Side-chain substitutions in a nanobody against V-type ATP synthase subunit F

The target is V-type ATP synthase subunit F from Candidatus Methanosuratincola: MKIFFVGSPQLADGYKIAGVDPIAVATEDDFLQALQSLASNEEAGIVLMDSDYASAVKGKVEKLKIRSKLPVFIEVPGRKTGAAVDLKAMISRIMGVNV

The starting binder is a nanobody, numbered sequentially rather than by an antibody scheme: QVQLQESGGGLVQAGGSLRLSCAASERTLSRITRGWFRQGPGKEREFAAAIIVLSGRTYYADSVKGRFTISRDNDKNTVYLQMNSLKPDDTAVYYCAATNAWGSAFVLKEEEYAYWGQGTQVTVSS

Predicted complex (target, then binder):
Amino acid sequence: MKIFFVGSPQLADGYKIAGVDPIAVATEDDFLQALQSLASNEEAGIVLMDSDYASAVKGKVEKLKIRSKLPVFIEVPGRKTGAAVDLKAMISRIMGVNV
Amino acid sequence: QVQLQESGGGLVQAGGSLRLSCAASERTLSRITRGWFRQGPGKEREFAAAIIVLSGRTYYADSVKGRFTISRDNDKNTVYLQMNSLKPDDTAVYYCAATNAWGSAFVLKEEEYAYWGQGTQVTVSS
């Protein structure tokens, strides 16, 4: 089981350092395509979604969440929040709850 | 850490065909895109083709469109480059590369690729 992040390149770099498999996207369409591909992939357990992108395609994201128990799609703060995020603490919490 | 191994290079007459393979050392979705770049004699390395491994979406340089086809076999962690109607100008060292980036904004740029093979020589005689 693997943890992916899908979102802006800037945030993807931070997640890579924290040991998450990042997918950098530049458009809402590429964001959605990546989520759809991960939804059908048996290796994906958790998908962290950049909330800046997730909010723009909210209806389609909700459909993905309803269709299956795995992967678990979790929104995480995007660039627009401006707040510092302790990525290692957040990942540890997610792994402790979902593992 | 992924390691990439190219194979299938060689000498071919103009108009001929070759198929290159790029095998990855591990199955991982963190290497979302596989690309082929080439460097001809006295030239800078340039983009040839890429595939988003997870989705199958492909990208081609204008110079190879219609002649080259990139494909994948996810069970073998291998990407192929079928090169048809080869020209002397296609002579180059062909490099396989991998990146976690998704989409055309990234996949054409060699600086976006973190992992590289050693390269395989393709020579097209006139």

The site centres on the target strand from Asp21 to Val25 and a neighbouring helix. In the binder's CDR3 loop, Trp102 lies against both and forms a backbone hydrogen bond with target Ala24, flanked by binder Asn100 and Phe106. Leu54 of CDR2 rests on the helix, while CDR1 reaches target Phe4, Asp21, Ile23 and Glu43. All structures and effects on binding described here are computed, not measured.

1. The first step changes binder arginine 27 to asparagine, tryptophan 102 to valine and glycine 103 to lysine. Predicted engagement of the target falls sharply. No reliable pose emerges, but asparagine cannot keep the salt bridge to target Glu43, and valine is probably too small to span strand and helix as tryptophan does. The three effects cannot be separated.

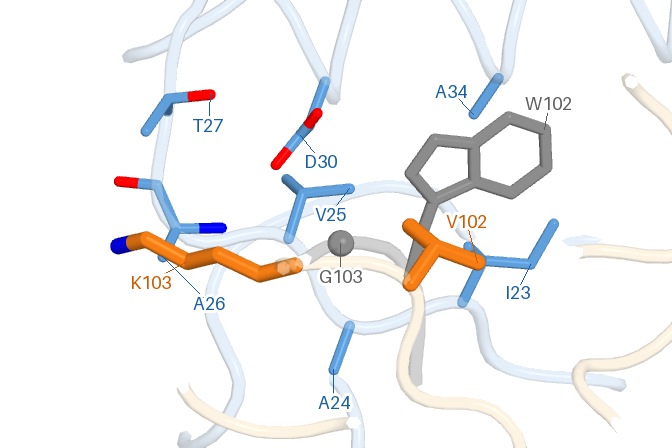
Tryptophan 102 to valine and glycine 103 to lysine are overlaid on the earlier pose, with old side chains gray, new ones orange and target residues, including Ile23, Val25 and Asp30, blue. Only one of the repeated predictions is pictured each time, with dashes for its possible hydrogen bonds; the description keeps to bonds found in a majority of the models.

2. Binder leucine 29 changes to proline, isoleucine 32 to valine, valine 53 to threonine and phenylalanine 106 to leucine. The result is a predicted improvement on the starting design, and all four substitutions are carried forward. Leu106 exchanges target Pro9 for Ala24 while keeping Val25 and Ala26, perhaps fitting the strand more closely. Val32 still meets target Ile23, and position 53 has no lasting contact. Binder positions 29 and 30 actually lose interactions, so the contacts explain the gain only partly.

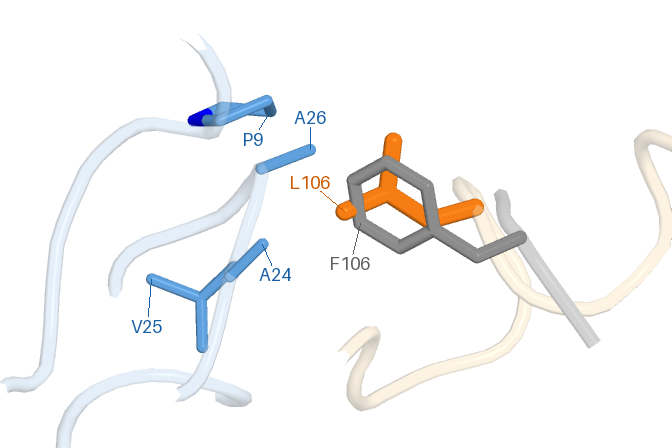
Phenylalanine 106 to leucine is shown beside target Pro9, Ala24, Val25 and Ala26.

3. This step takes binder asparagine 100 to tyrosine, glycine 103 to tyrosine, alanine 105 to tryptophan and leucine 106 to methionine. Computed affinity comes out far behind that of the best design so far. Asn100 had hydrogen-bonded to the backbone of target Pro22 and Ala24. Three new aromatic side chains may crowd this closely fitted loop, though the modelled complex is too uncertain to tell.

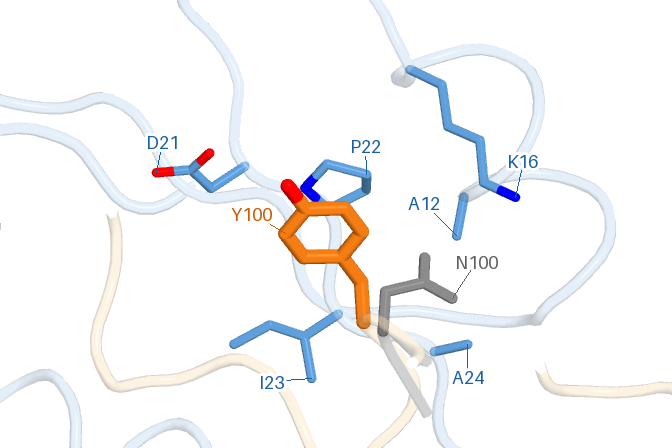
Asparagine 100 to tyrosine is overlaid on the earlier pose near target Pro22 and Ala24.

4. Binder arginine 57 changes to asparagine and leucine 106 to valine. Versus the best design so far, the variant is predicted to be the weaker binder. Position 57 gives up a hydrogen bond to target Gln33, and position 106 its packing against target Ala24, Val25 and Ala26. Both replacements appear too short for these interactions.

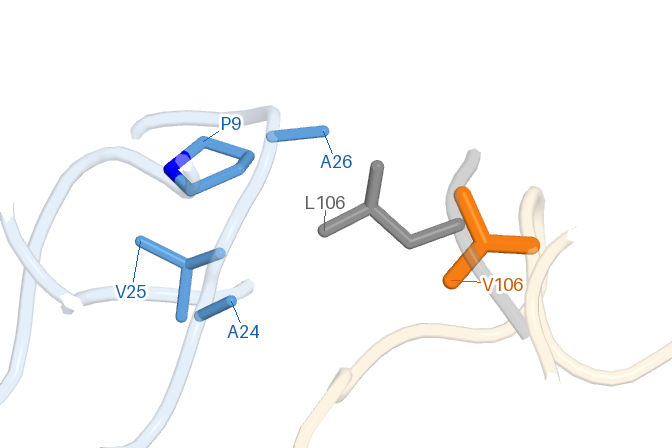
Leucine 106 to valine is shown with target Ala24, Val25 and Ala26.

5. Binder arginine 31 changes to leucine and serine 104 to arginine. Modelled engagement strengthens, and both substitutions are kept. Arg31 had formed a salt bridge with target Glu43 but sat near the like charge of target Lys2; Leu31 engages neither. Binder Pro29 gains packing against target Phe4, and binder Ser30 against target Asp21 and Pro22. Position 104 only grazes target Asp30 in either form, so reduced repulsion and a better-seated CDR1 are plausible explanations.

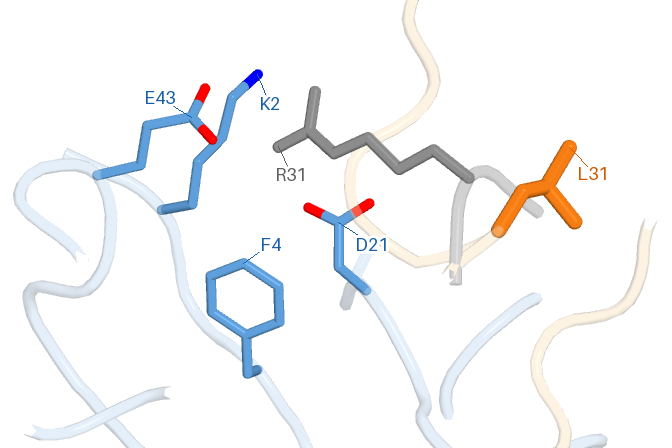
Arginine 31 to leucine is shown with target Lys2, Phe4, Asp21 and Glu43.

6. This step returns binder valine 32 to isoleucine and changes tryptophan 102 to lysine. The prediction is a large regression, with no dependable binding geometry. Isoleucine had already packed against target Ile23 in the starting design, which directs suspicion to lysine, a charged, flexible replacement for a broad ring lying on target Ile23, Val25 and Ala34.

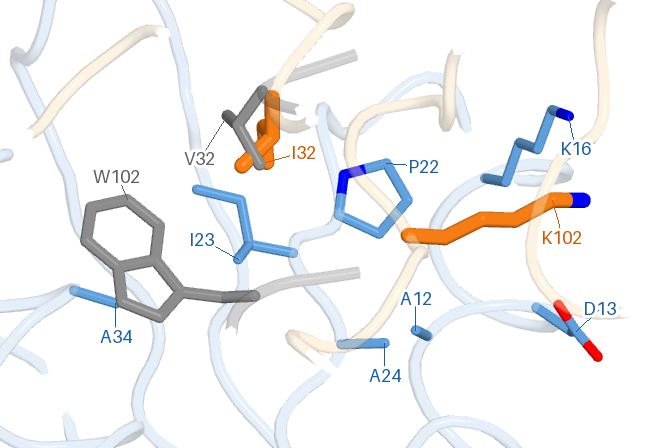
Tryptophan 102 to lysine and valine 32 to isoleucine are overlaid on the earlier pose near target Ile23, Ala24 and Ala34.

7. Binder serine 55 changes to threonine, glycine 103 to valine and leucine 106 to phenylalanine. Predicted affinity falls far behind, and the variant cannot be placed reliably. Ser55 and Gly103 had only brushed the target helix, and Phe106 was accommodated in the starting design. Lost contacts thus explain little; the loop may need glycine's small size or backbone freedom.

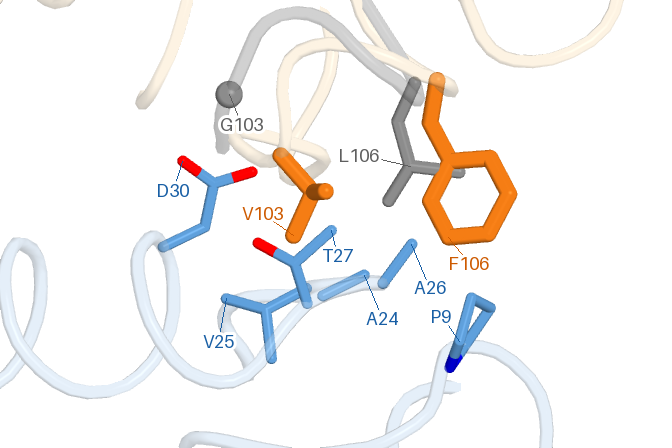
Leucine 106 to phenylalanine and glycine 103 to valine are overlaid on the earlier pose near target Val25, Ala26 and Asp30.

8. Binder serine 30 changes to glycine, asparagine 100 to serine, leucine 106 to glycine and glutamate 110 to alanine. The variant is expected to bind much more weakly. The glycines give up packing at both ends of the target strand, and Ser100 keeps the backbone bond to target Ala24 but loses the hydrogen bond to Pro22. Position 110 has no lasting contact either way, so the losses along the strand probably matter more.

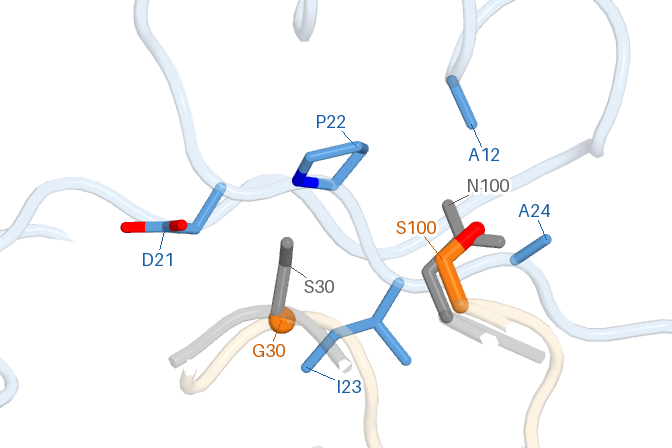
Asparagine 100 to serine and serine 30 to glycine are shown along target Asp21 to Ala24.

9. This step takes binder proline 29 to histidine, serine 30 to tryptophan and asparagine 100 to alanine. Computed engagement wanes markedly. His29 loses proline's packing against target Lys2, Phe4 and Asp21, while Trp30, despite its size, retains only target Asp21. Ala100 touches target Pro22 without hydrogen-bonding to it. Each loss may contribute.

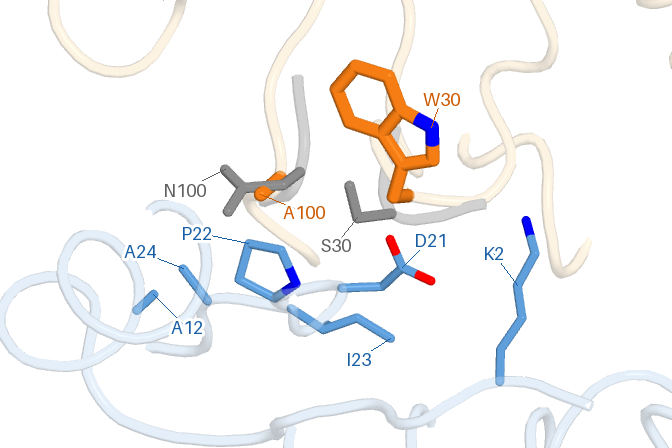
Asparagine 100 to alanine and serine 30 to tryptophan are shown with target Asp21, Pro22 and Ala24.

10. Binder leucine 54 and glycine 103 both change to asparagine. This is predicted to be a major step back, and no trustworthy pose results. Leu54 had rested against target Ser37 and Leu38, where a polar amide may fit poorly, but replacing the glycine could equally be responsible.

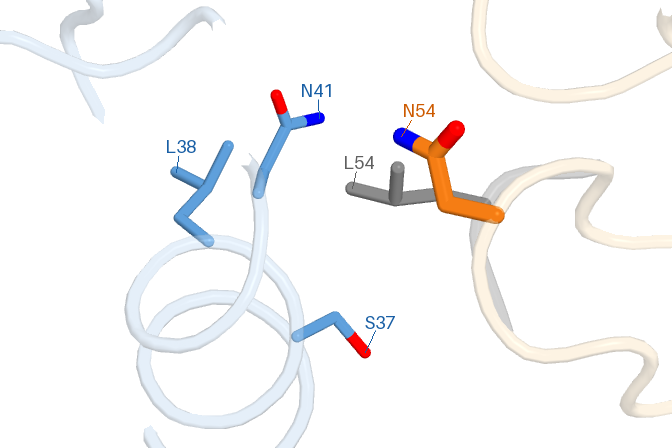
Leucine 54 to asparagine is overlaid on the earlier pose beside target Ser37, Leu38 and Asn41.

11. Binder proline 29 changes to arginine, arginine 104 to phenylalanine and leucine 106 to valine. Modelled affinity trails the best design so far by a wide margin. Arg29 gains a salt bridge to target Glu43 but approaches the positive target Lys2. Neither Phe104 nor Val106 holds a contact, and binder Trp102 loses target Val25 and Ser37. The new ion pair apparently cannot offset these costs.

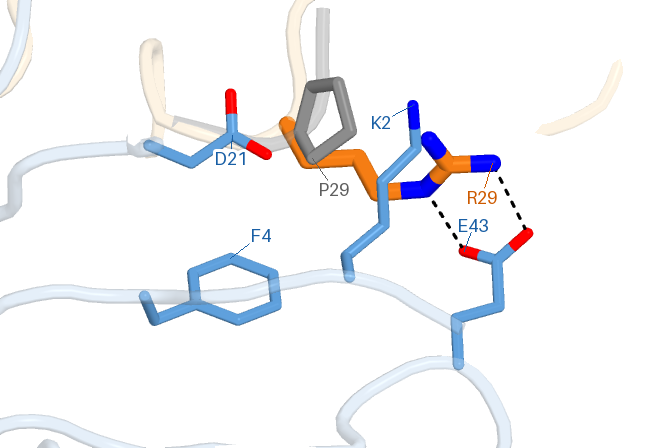
Proline 29 to arginine is shown with target Lys2, Phe4, Asp21 and Glu43.

12. Binder serine 30 changes to threonine, arginine 104 to lysine, leucine 106 to tyrosine and tyrosine 115 to arginine. The variant is predicted to be a far weaker binder. Thr30 preserves serine's contacts, but Tyr106 loses target Ala24, and positions 104 and 115 lose marginal contacts. Binder Leu54 and Trp102 also cease packing against target Ser37, suggesting a looser fit on the helix.

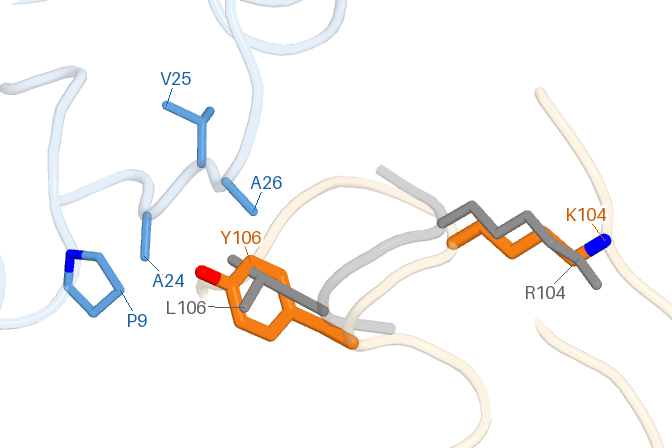
Leucine 106 to tyrosine and arginine 104 to lysine are shown with target Pro9, Ala24, Val25 and Ala26.

13. This step takes binder alanine 101 to valine and tryptophan 102 to tyrosine. Predicted engagement declines. Position 101 still just grazes target Ala24. Tyr102 keeps the backbone bond to that residue and adds hydrogen bonds to target Ser37 and the Gln33 backbone, but loses packing against Val25, Asp30 and Ser37. Binder Leu106 also loses target Pro9 and Ala24. Broad coverage seems to be worth more here than extra polar bonds.

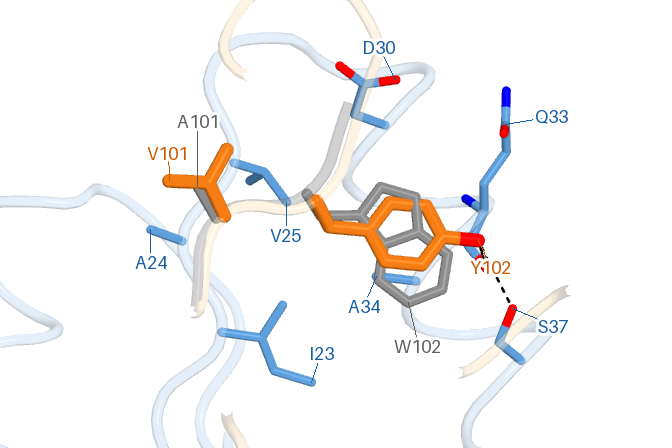
Tryptophan 102 to tyrosine and alanine 101 to valine are shown with target Ile23, Val25, Gln33 and Ser37.

14. Binder leucine 54 changes to serine, glycine 103 to tyrosine, arginine 104 to lysine and leucine 106 to asparagine. The computed result is a severe regression, with the binder's placement uncertain. Polar groups replace the leucines that covered target Leu38 and Val25, plausibly weakening both hydrophobic contacts, and the glycine is again removed.

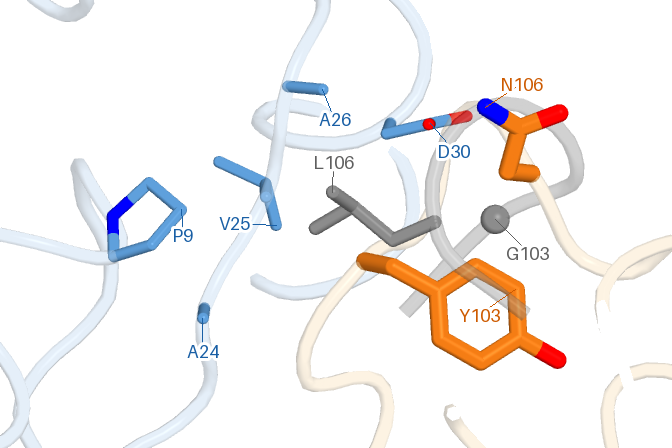
Leucine 106 to asparagine and glycine 103 to tyrosine are shown with target Val25, Ala26 and Asp30.

15. Binder proline 29 and serine 30 both change to phenylalanine, serine 55 to threonine and leucine 106 to isoleucine. Expected affinity comes out far behind, and no convincing complex is modelled. Two rings may not fit where compact residues met target Phe4, Asp21 and Pro22, although the other substitutions may share the blame.

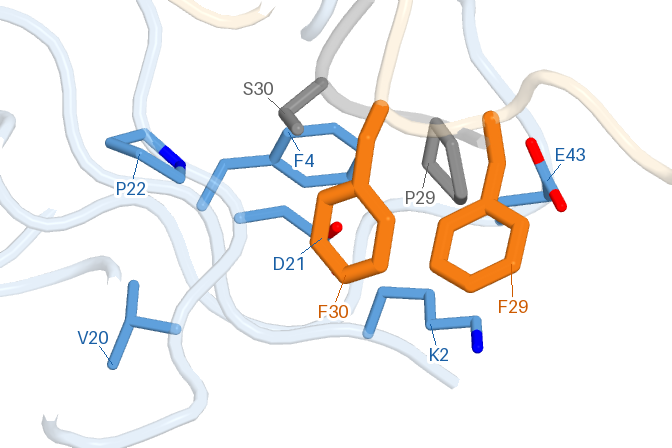
Proline 29 and serine 30, each changed to phenylalanine, are overlaid on the earlier pose near target Phe4, Asp21 and Pro22.

16. Binder proline 29 changes to alanine and glycine 103 to leucine. Versus the best design so far, much weaker binding is predicted. Alanine lacks the rigid ring that lay against target Lys2, Phe4 and Asp21. The pose is also unreliable, as in every earlier variant lacking Gly103, which implicates that position without isolating it.

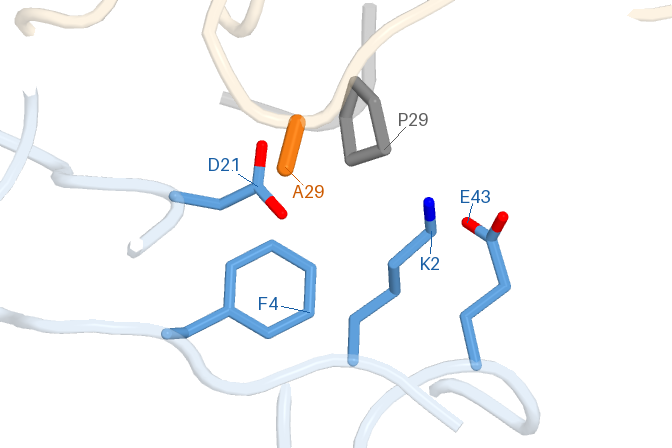
Proline 29 to alanine is overlaid on the earlier pose beside target Lys2, Phe4 and Asp21.

17. This step takes binder arginine 27 to serine, leucine 54 to isoleucine and asparagine 100 to leucine. Modelled engagement drops steeply. The salt bridge to target Glu43 disappears, Ile54 only skims the helix, and Leu100 trades the hydrogen bond to target Pro22 for nonpolar contact. A new hydrogen bond from binder Tyr115 to target Lys16 appears insufficient to compensate.

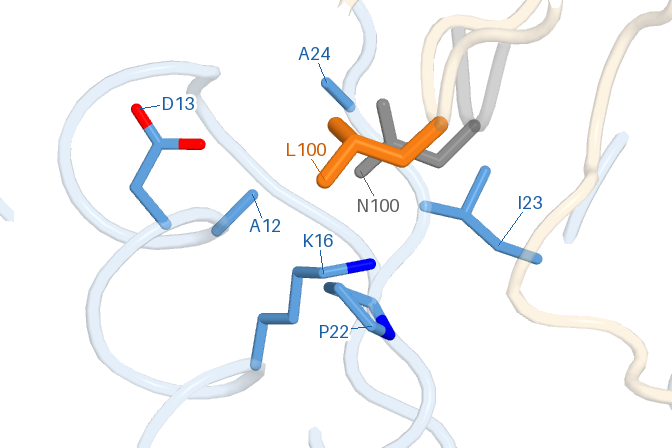
Asparagine 100 to leucine is shown with target Lys16, Pro22 and Ala24.

18. Binder threonine 28 changes to aspartate, serine 55 to asparagine and leucine 106 to methionine. The prediction is an improvement on the best design so far, and all three are retained. Where threonine had no lasting contact, Asp28 forms a salt bridge with target Lys16, which also gains a hydrogen bond with binder Ser30. These bonds plausibly outweigh repulsion from nearby target Asp21. Asn55 touches the helix lightly, and Met106 keeps target Ala24, Val25 and Ala26 while losing Pro9.

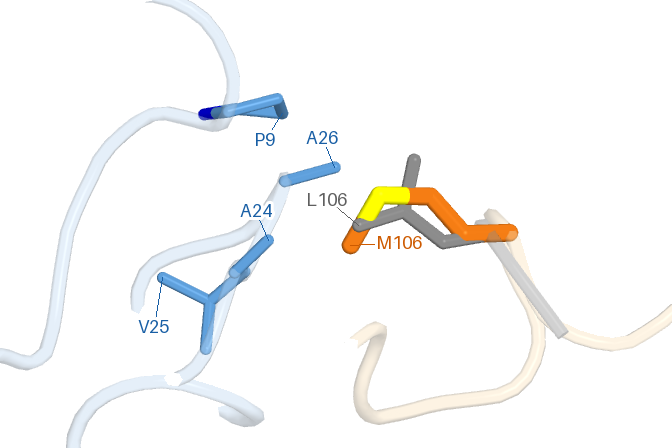
Leucine 106 to methionine is shown with target Pro9, Ala24, Val25 and Ala26.

19. Binder leucine 54 changes to arginine and alanine 101 to proline. Computed affinity lags far behind, without a credible pose. Arginine puts a long, charged group where leucine met target Ser37, and proline may distort the backbone between binder Asn100 and Trp102, both hydrogen-bonded to target Ala24. Either could account for the loss.

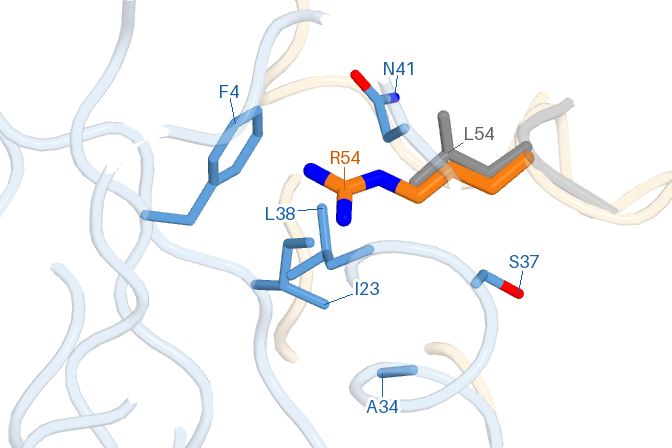
Leucine 54 to arginine is overlaid on the earlier pose near target Ser37, Leu38 and Asn41.

The best design overall comes from step 18 and includes the substitutions of steps 2 and 5. Its interface is modelled with confidence, and it is predicted to bind far better than the starting nanobody.

Its sequence is: QVQLQESGGGLVQAGGSLRLSCAASERDPSLVTRGWFRQGPGKEREFAAAIITLNGRTYYADSVKGRFTISRDNDKNTVYLQMNSLKPDDTAVYYCAATNAWGRAMVLKEEEYAYWGQGTQVTVSS

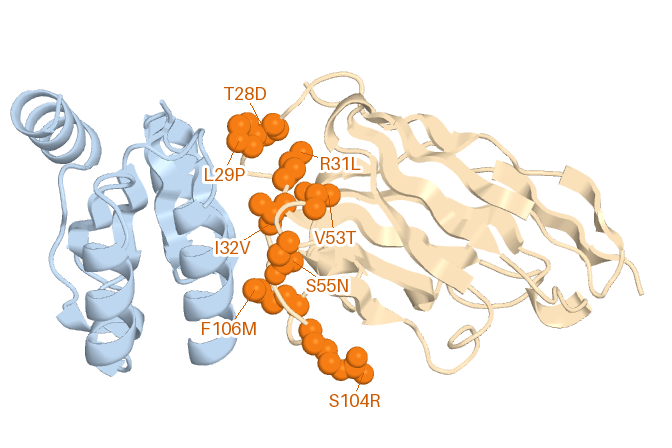
The final complex shows the target in pale blue and the binder in pale orange, with side chains that differ from the start as orange spheres.

The predictions favor a binder that pairs with the backbone of the target strand and covers the nonpolar surface beside it. Binder Asn100 and Trp102 supply the pairing at target Ala24, with asparagine adding a hydrogen bond to target Pro22 and tryptophan spanning strand and helix. Leucine or methionine at binder position 106 covers target Ala24 to Ala26, valine at 32 meets target Ile23, and leucine at 54 rests on the helix. In CDR1, the favored arrangement has compact Pro29 and Ser30, with Arg27 facing target Glu43 and Asp28 facing target Lys16.

The predictions disfavor replacing binder Trp102, Asn100 or Gly103, placing short or polar side chains at 106 or polar ones at 54, adding bulk at 29 and 30, and bringing positive charge near target Lys2. Because every step combines substitutions, these preferences are inferences from contacts and recurring patterns rather than isolated effects.